# Mutating a minibinder against a flavin reductase-like protein

A phenylalanine on a target loop is the landmark of this site, with a loop and a helix of the binder gathered around it. The target is a flavin reductase-like domain-containing protein from Bacillota, and the binder has 83 residues. Every structure here is a computed model, and every binding outcome is a prediction, not a measurement.

Target sequence: MSEEILRKLSYGMYIISTWDQGRPTGCAANSVMQITASPAAVLVSINHKHYTRGCIDRAGSFAVSVLAGDSDPELIRIFGFQSGREINKFAEASYRIEGHLPIILDCCGYLTCKVTDRMETATHTLFLGEVQETGVFGERQPMTYEDYRKNIKH

Starting binder: MKIKKSDIDPSNILAKKDYPGATVYVVREDDGSLYYYVVLDDGRVFRHGPMDINLEDDVDEDELLAAMDKNPGLKKFLSKLLN

Structure prediction before any mutation:
Amino acid sequence: MSEEILRKLSYGMYIISTWDQGRPTGCAANSVMQITASPAAVLVSINHKHYTRGCIDRAGSFAVSVLAGDSDPELIRIFGFQSGREINKFAEASYRIEGHLPIILDCCGYLTCKVTDRMETATHTLFLGEVQETGVFGERQPMTYEDYRKNIKH
Amino acid sequence: MKIKKSDIDPSNILAKKDYPGATVYVVREDDGSLYYYVVLDDGRVFRHGPMDINLEDDVDEDELLAAMDKNPGLKKFLSKLLN
Repeated sequence: MSEEILRKLSYGMYIISTWDQGRPTGCAANSVMQITASPAAVLVSINHKHYTRGCIDRAGSFAVSVLAGDSDPELIRIFGFQSGREINKFAEASYRIEGHLPIILDCCGYLTCKVTDRMETATHTLFLGEVQETGVFGERQPMTYEDYRKNIKH
Repeated sequence: MKIKKSDIDPSNILAKKDYPGATVYVVREDDGSLYYYVVLDDGRVFRHGPMDINLEDDVDEDELLAAMDKNPGLKKFLSKLLN
């Protein structure tokens, strides 16, 4: 079956962060969608095998940092191409605590979420998060997944 | 768990990099997760990961190769296996 149309779905680029027993941790993802407006709620999809999934489940909360088109591409390497199991990814990134959650500073802004439900698929856990707090860092344009793909040299 | 090099489907290899004493492959597994497969010169195979990136498409080979150069977890894993 052709999968070409699946690659035409549109996404942003995000860092999803939470606590790992008092230490900050997180992952890189495009799989965030706002699903309701009142109350504001988002859905995030995390592979079952990824370290951050278990951390979100235990913490019952997560933050979403909305990457900017001009965010340092090292953020995706730090958060995406390494497991948080053995390293502190936040040692390499500028961050702050907002609403009791770690958030990335080099981005458009953030939202913090309380996990209110989840759904299991064959490969991923979907976390439903009710938005608790938000913040905006200036007037930066959000990074799209398509922008990310275009900026990768082949 | 015992993994053989022949268990790695070549069509799922996204990147390959040679190191002293080993070759490391980035392999996409059936659920979309990406792992480092370390093949030692003596033929033993070990699996490290997965990475913590949630994307629907494969990551570019050049980006993976550059990331491997700056991966302290992978370097620590290799050092343990080779020493």

That phenylalanine is target Phe81. Binder residues 50 to 60 form a loop that runs past it, from target Lys49 and His50 toward a helix bearing Tyr145, Tyr148 and Arg149. Each mutant alters the current lead, the best binder so far, and is compared with it.

## Glu29Asp

With Glu29Asp in place, the binder is predicted to bind about as well as before. Either acid at this strand position forms a salt bridge with target Lys49, so length seems to matter little. The starting design remains the current lead.

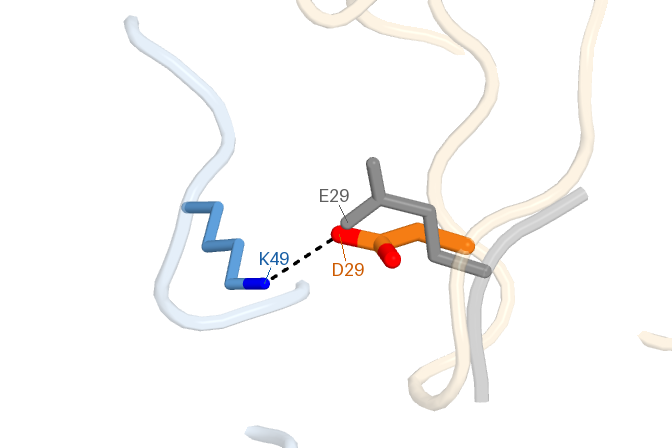
Glu29Asp beside target Lys49, with the old side chain gray, the new one orange and target residues blue. Only one of the repeated predictions is pictured each time, with dashes for its possible hydrogen bonds; some don't hold up in repeat predictions, and the text doesn't count them.

## Asp52Phe + Glu56Ser

Predicted affinity for Asp52Phe + Glu56Ser is severely compromised, and no reliable complex emerges. In the loop, Asp52 bonds to target Thr52 and pairs with Lys89, while Glu56 hydrogen-bonds to target Asn30. Both charges go at once, so neither mutation can be singled out.

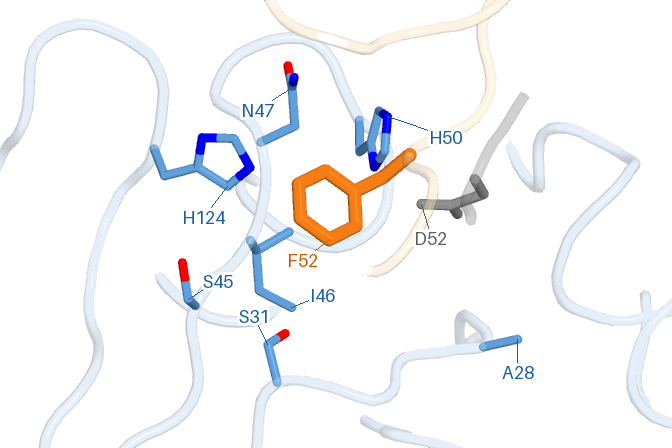
Asp52Phe laid onto the earlier pose, near target Ala28, Asn47 and His50.

## Asp52Glu

Given Asp52Glu, the model expects greatly improved binding. Glutamate keeps the links to target Thr52 and Lys89, and the main-chain bonds to Ala28 and Gly80. It adds hydrogen bonds to the target backbone at Tyr51, Thr52 and Gly84, and rests against His50, Tyr51 and Ser83. One extra methylene apparently lets the carboxylate reach a pocket of backbone donors. This mutant becomes the current lead.

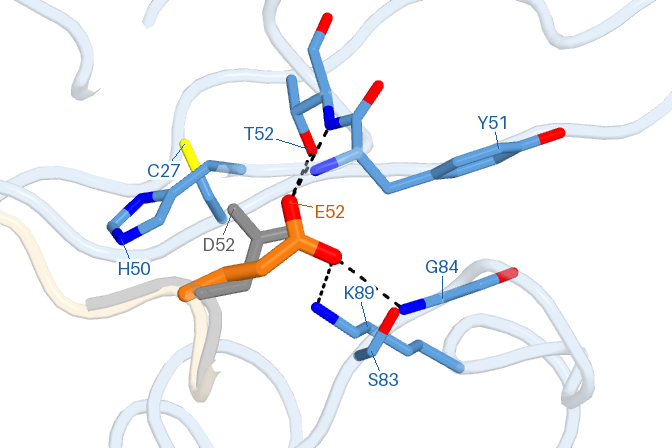
Asp52Glu among target His50, Tyr51, Thr52, Gly84 and Lys89.

## Pro50Gln

Swapped into the current lead, Pro50Gln is predicted to impair binding sharply. Like proline, glutamine lies against target Lys49, and it adds hydrogen bonds to His50 and the Ser83 backbone. However, binder Asn54 loses its bonds to target Ala28 and His50 and finds other partners. The loop may be settling less favorably, though the contacts do not explain so large a drop.

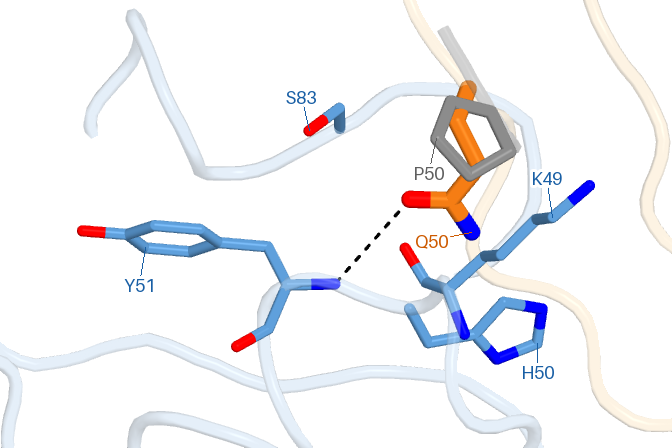
Pro50Gln with target Lys49, His50, Tyr51 and Ser83.

## Ile53Ser

The predicted effect of Ile53Ser on affinity is strongly detrimental. Isoleucine sits against target Gly80 and Phe81 and makes a main-chain bond to Gly80. Serine keeps only the packing with Gly80, and binder Asn54 loses bonds to target Ala28 and Asn30. Hydrophobic bulk here probably holds the loop in register.

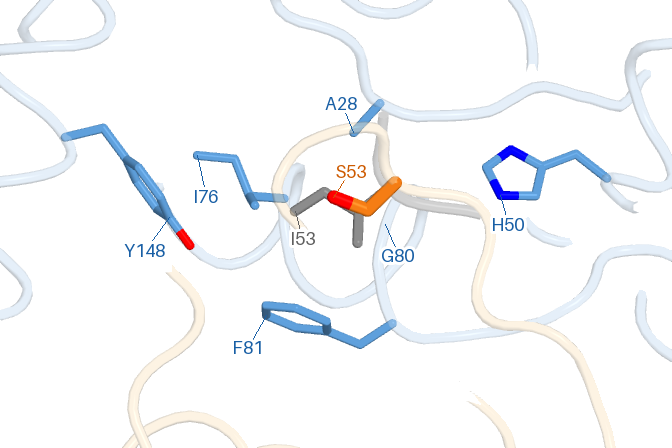
Ile53Ser near target Ala28, Gly80 and Phe81.

## Glu52Gln + Glu56Tyr

Carrying Glu52Gln + Glu56Tyr, the binder is expected to bind less well. Glutamine still reaches the backbone of target Tyr51 and Thr52, but loses the Lys89 salt bridge and the bonds to Gly84 and the Thr52 side chain. Tyr56 gives up the hydrogen bond to target Asn30 and touches Ser31. The missing charge at 52 is a plausible cause, but tyrosine may contribute.

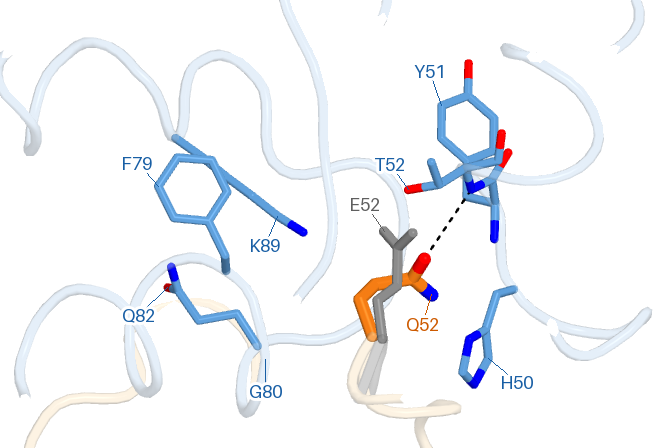
Glu52Gln with target Tyr51, Thr52, Gln82 and Lys89.

## Glu52Leu + Glu63Ala

For Glu52Leu + Glu63Ala, predicted affinity falls steeply, with no dependable placement of the binder. Leucine cannot reproduce the side-chain bonds of Glu52. Alanine removes the helix residue that lies against target Phe81 and Ile152 and pairs with Arg77. Either loss could matter.

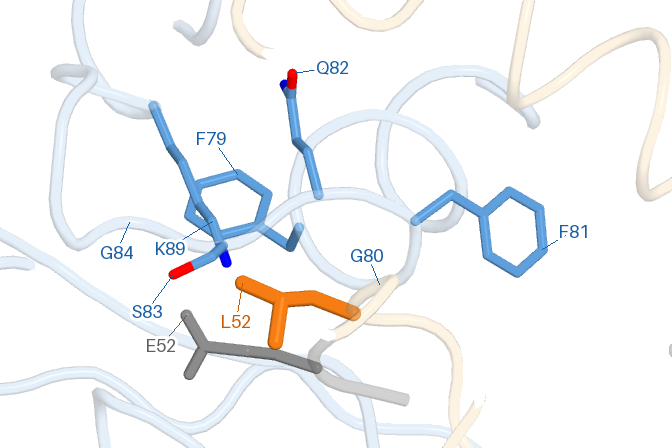
Glu52Leu laid onto the earlier pose, near target Gly80, Gly84 and Lys89.

## Glu63Ile

With Glu63Ile alone, the model expects diminished binding. Isoleucine preserves contact with target Phe81 and Ile152 but loses the Arg77 salt bridge. Binder Lys70 gains contacts with target Glu74 and Arg77, apparently without making up the difference. This helix position seems to need charge as well as packing.

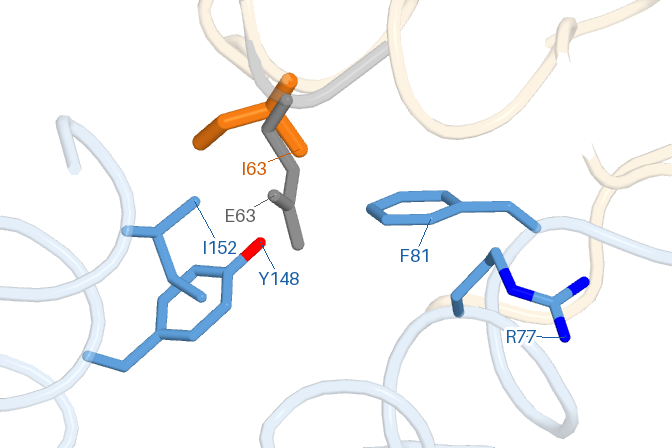
Glu63Ile with target Arg77, Phe81, Tyr148 and Ile152.

## Leu55Trp

Introduced into the current lead, Leu55Trp is predicted to boost binding. Leucine touches target Met13, Asn30 and Tyr145. Tryptophan keeps these and extends to Ala28, Ala29, Ile76, Phe81 and Tyr148, suggesting that its indole fills a largely hydrophobic hollow that leucine leaves partly empty. The current lead now carries Glu52 and Trp55.

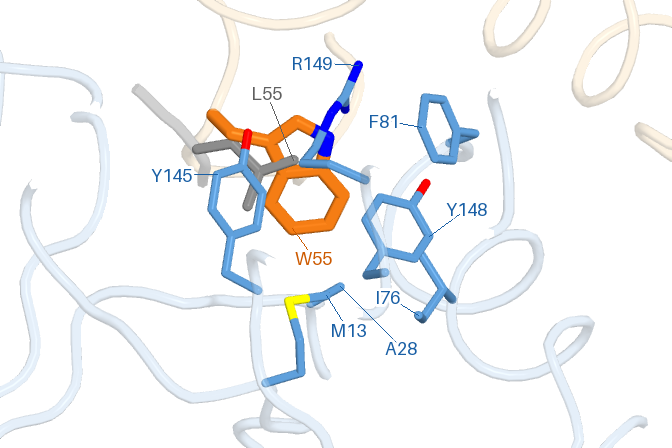
Leu55Trp among target Met13, Ile76, Phe81, Tyr145 and Tyr148.

## Ser33Lys + His48Tyr

The expected effect of Ser33Lys + His48Tyr is very harmful, and the model finds no convincing complex. Both original strand residues only graze the target, Ser33 at Asn47 and Lys49, and His48 at Glu86. Lysine might repel target Lys49, or tyrosine might crowd the interface, but such faint contacts cannot settle the cause.

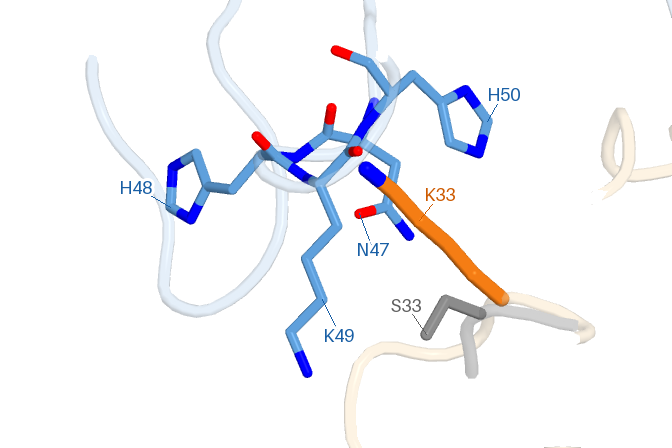
Ser33Lys laid onto the earlier pose, beside target Asn47, Lys49 and His50.

## Tyr36Arg + Asp60Leu

With Tyr36Arg + Asp60Leu in place, the binder is predicted to bind far worse, and its position becomes uncertain. Tyr36 reaches from a strand to hydrogen-bond with the target Phe81 backbone, while Asp60 pairs with target Arg149. Both are replaced, and the binder grows more positive near a basic surface. Their separate costs are unknown.

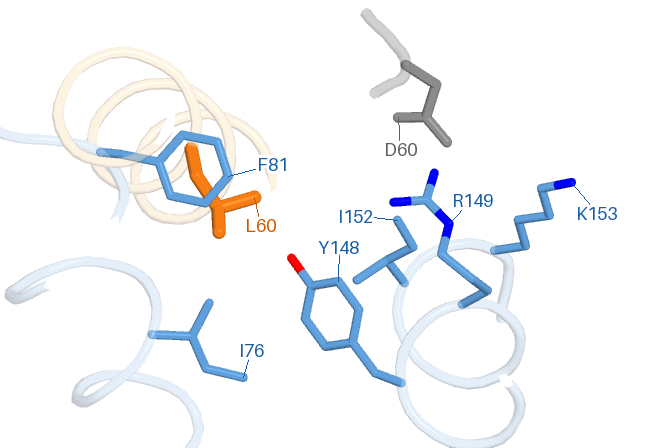
Asp60Leu laid onto the earlier pose, near target Tyr148, Arg149 and Lys153.

## Glu52Leu

Predicted affinity for Glu52Leu by itself is badly compromised, again without a trustworthy complex. Leucine offers nothing to the target's backbone donors, Thr52 hydroxyl or Lys89. This mutation is enough to cause a collapse in the model even with binder Glu63 intact.

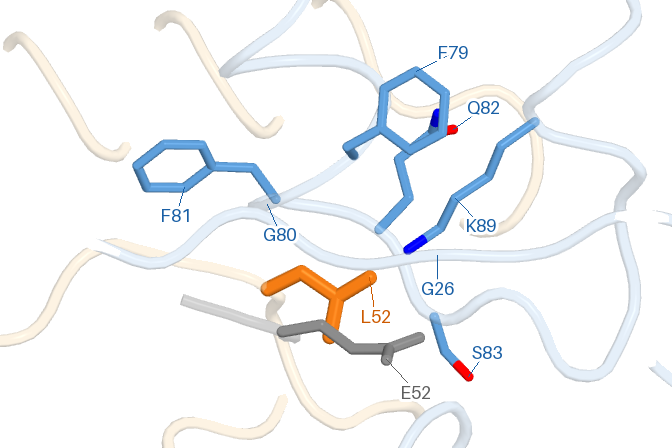
Glu52Leu laid onto the earlier pose, beside target Gly80, Ser83 and Lys89.

## Pro50Ala + Asn54Asp

Given Pro50Ala + Asn54Asp, the model expects improved binding. Alanine retains proline's contact with target Lys49. Aspartate, like asparagine, touches target Ala29 and bonds to Ser31, but exchanges a bond to the Ser45 backbone for bonds to the Asn30 and Ser31 backbone. A carboxylate suits such amide donors, although neither mutation is tested alone. Both join the current lead.

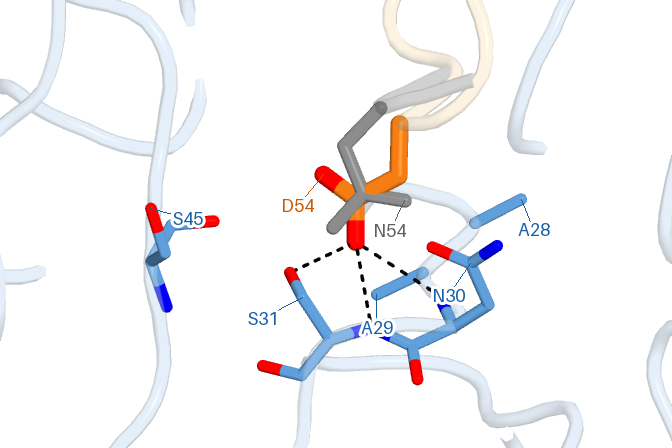
Asn54Asp with target Ala29, Asn30, Ser31 and Ser45.

## Trp55Leu

Put back into the current lead, leucine (Trp55Leu) weakens predicted binding. Tryptophan spans target Met13, Ala28, Ile76, Phe81, Tyr145 and Tyr148, whereas leucine touches only Phe81. Binder Asp54 also loses its bonds to the target Asn30 and Ser31 backbone, so the large ring may help position its neighbor. Trp55 stays.

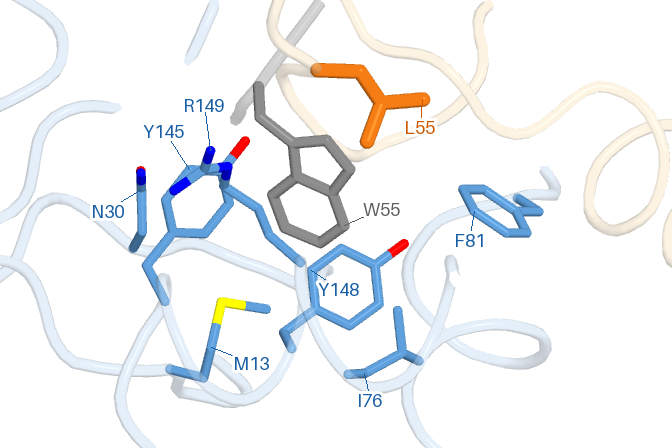
Trp55Leu among target Met13, Ile76, Phe81, Tyr145 and Tyr148.

## Glu52Ser

The computed effect of Glu52Ser on affinity is strongly unfavorable, and no credible binding mode appears. Serine is polar, but it is uncharged and probably too short to bridge target Thr52, Gly84 and Lys89 as glutamate does.

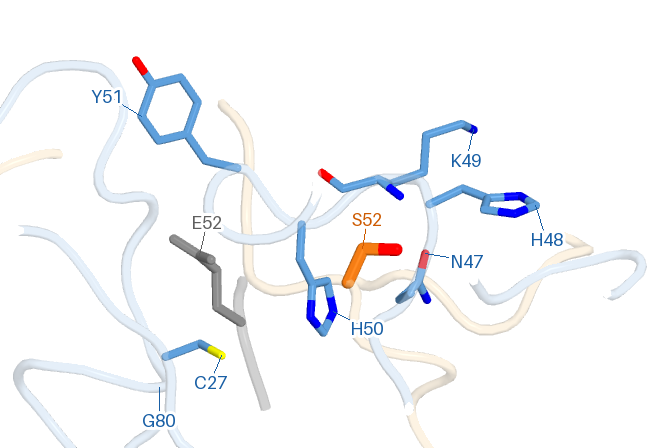
Glu52Ser laid onto the earlier pose, near target Cys27, His50, Tyr51 and Gly80.

## Glu52Thr

With Glu52Thr, the binder is expected to bind much worse, and it too cannot be placed reliably. Threonine's extra methyl group supplies neither the reach nor the charge that glutamate seems to need in this pocket.

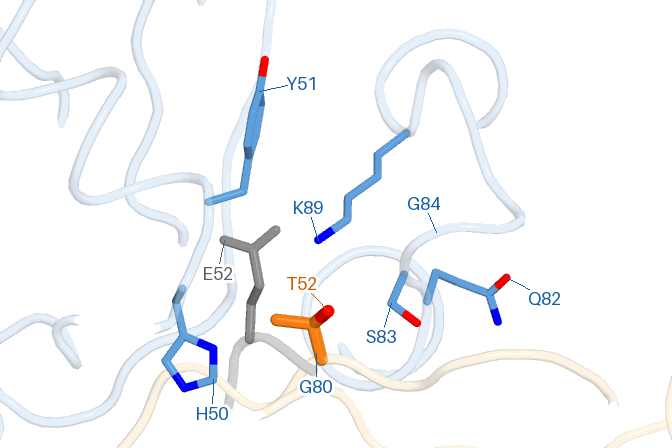
Glu52Thr with target His50, Tyr51, Gly84 and Lys89.

## Glu52Ser + Lys70Phe

For Glu52Ser + Lys70Phe, predicted affinity is far below the current lead's, although a complex does form in the model. Ser52 keeps the main-chain bonds to target Ala28 and Gly80 and hydrogen-bonds to Lys89 and the Gln82 backbone, but loses the salt bridge and the bonds to Tyr51, Thr52 and Gly84. Phe70 lies against target Glu74 and Ile78, where lysine only brushes Glu74. That added packing does not make up for the serine.

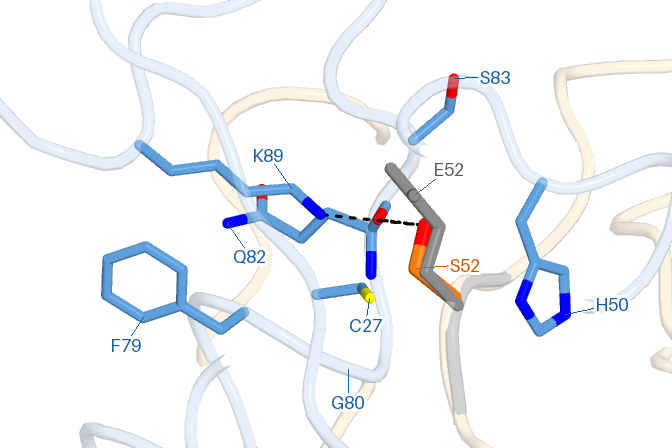
Glu52Ser with target Cys27, Gly80, Gln82 and Lys89.

## What the target asks of a binder

The best design carries Pro50Ala + Asp52Glu + Asn54Asp + Leu55Trp. It is predicted to bind far better than the start, with a confidently modeled interface.

Final binder: MKIKKSDIDPSNILAKKDYPGATVYVVREDDGSLYYYVVLDDGRVFRHGAMEIDWEDDVDEDELLAAMDKNPGLKKFLSKLLN

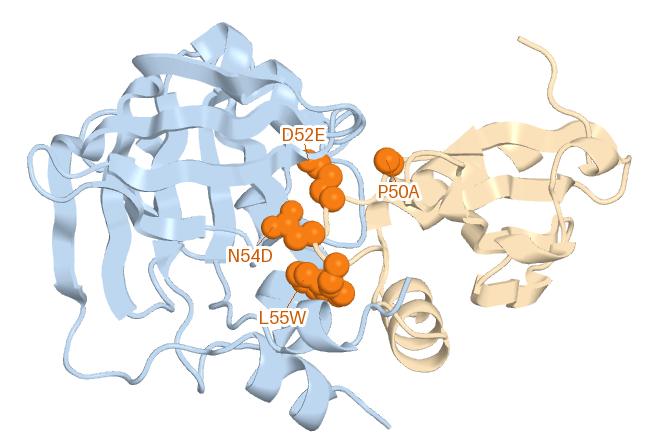
The whole final complex, with the target pale blue, the binder pale orange and side chains that differ from the start as orange spheres.

The predictions favor an interface carried by binder positions 52 to 55. Position 52 calls for glutamate, which combines the length to reach the target backbone at Tyr51, Thr52 and Gly84 with a charge for Lys89. Position 53 favors a hydrophobe such as isoleucine against target Phe81, and 55 a large aromatic in the hollow lined by Met13, Ile76, Tyr145 and Tyr148. Aspartate at 54, facing target Asn30 and Ser31, is favored together with alanine at 50.

Around this core, the models prefer glutamate to isoleucine at 63, near the target's arginines, and accept either acid at 29. They argue against short or nonpolar residues at 52, serine at 53 and glutamine at 50. Binder Ser33, Tyr36, His48 and Asp60 are best kept for now, though the evidence for them comes only from paired mutations.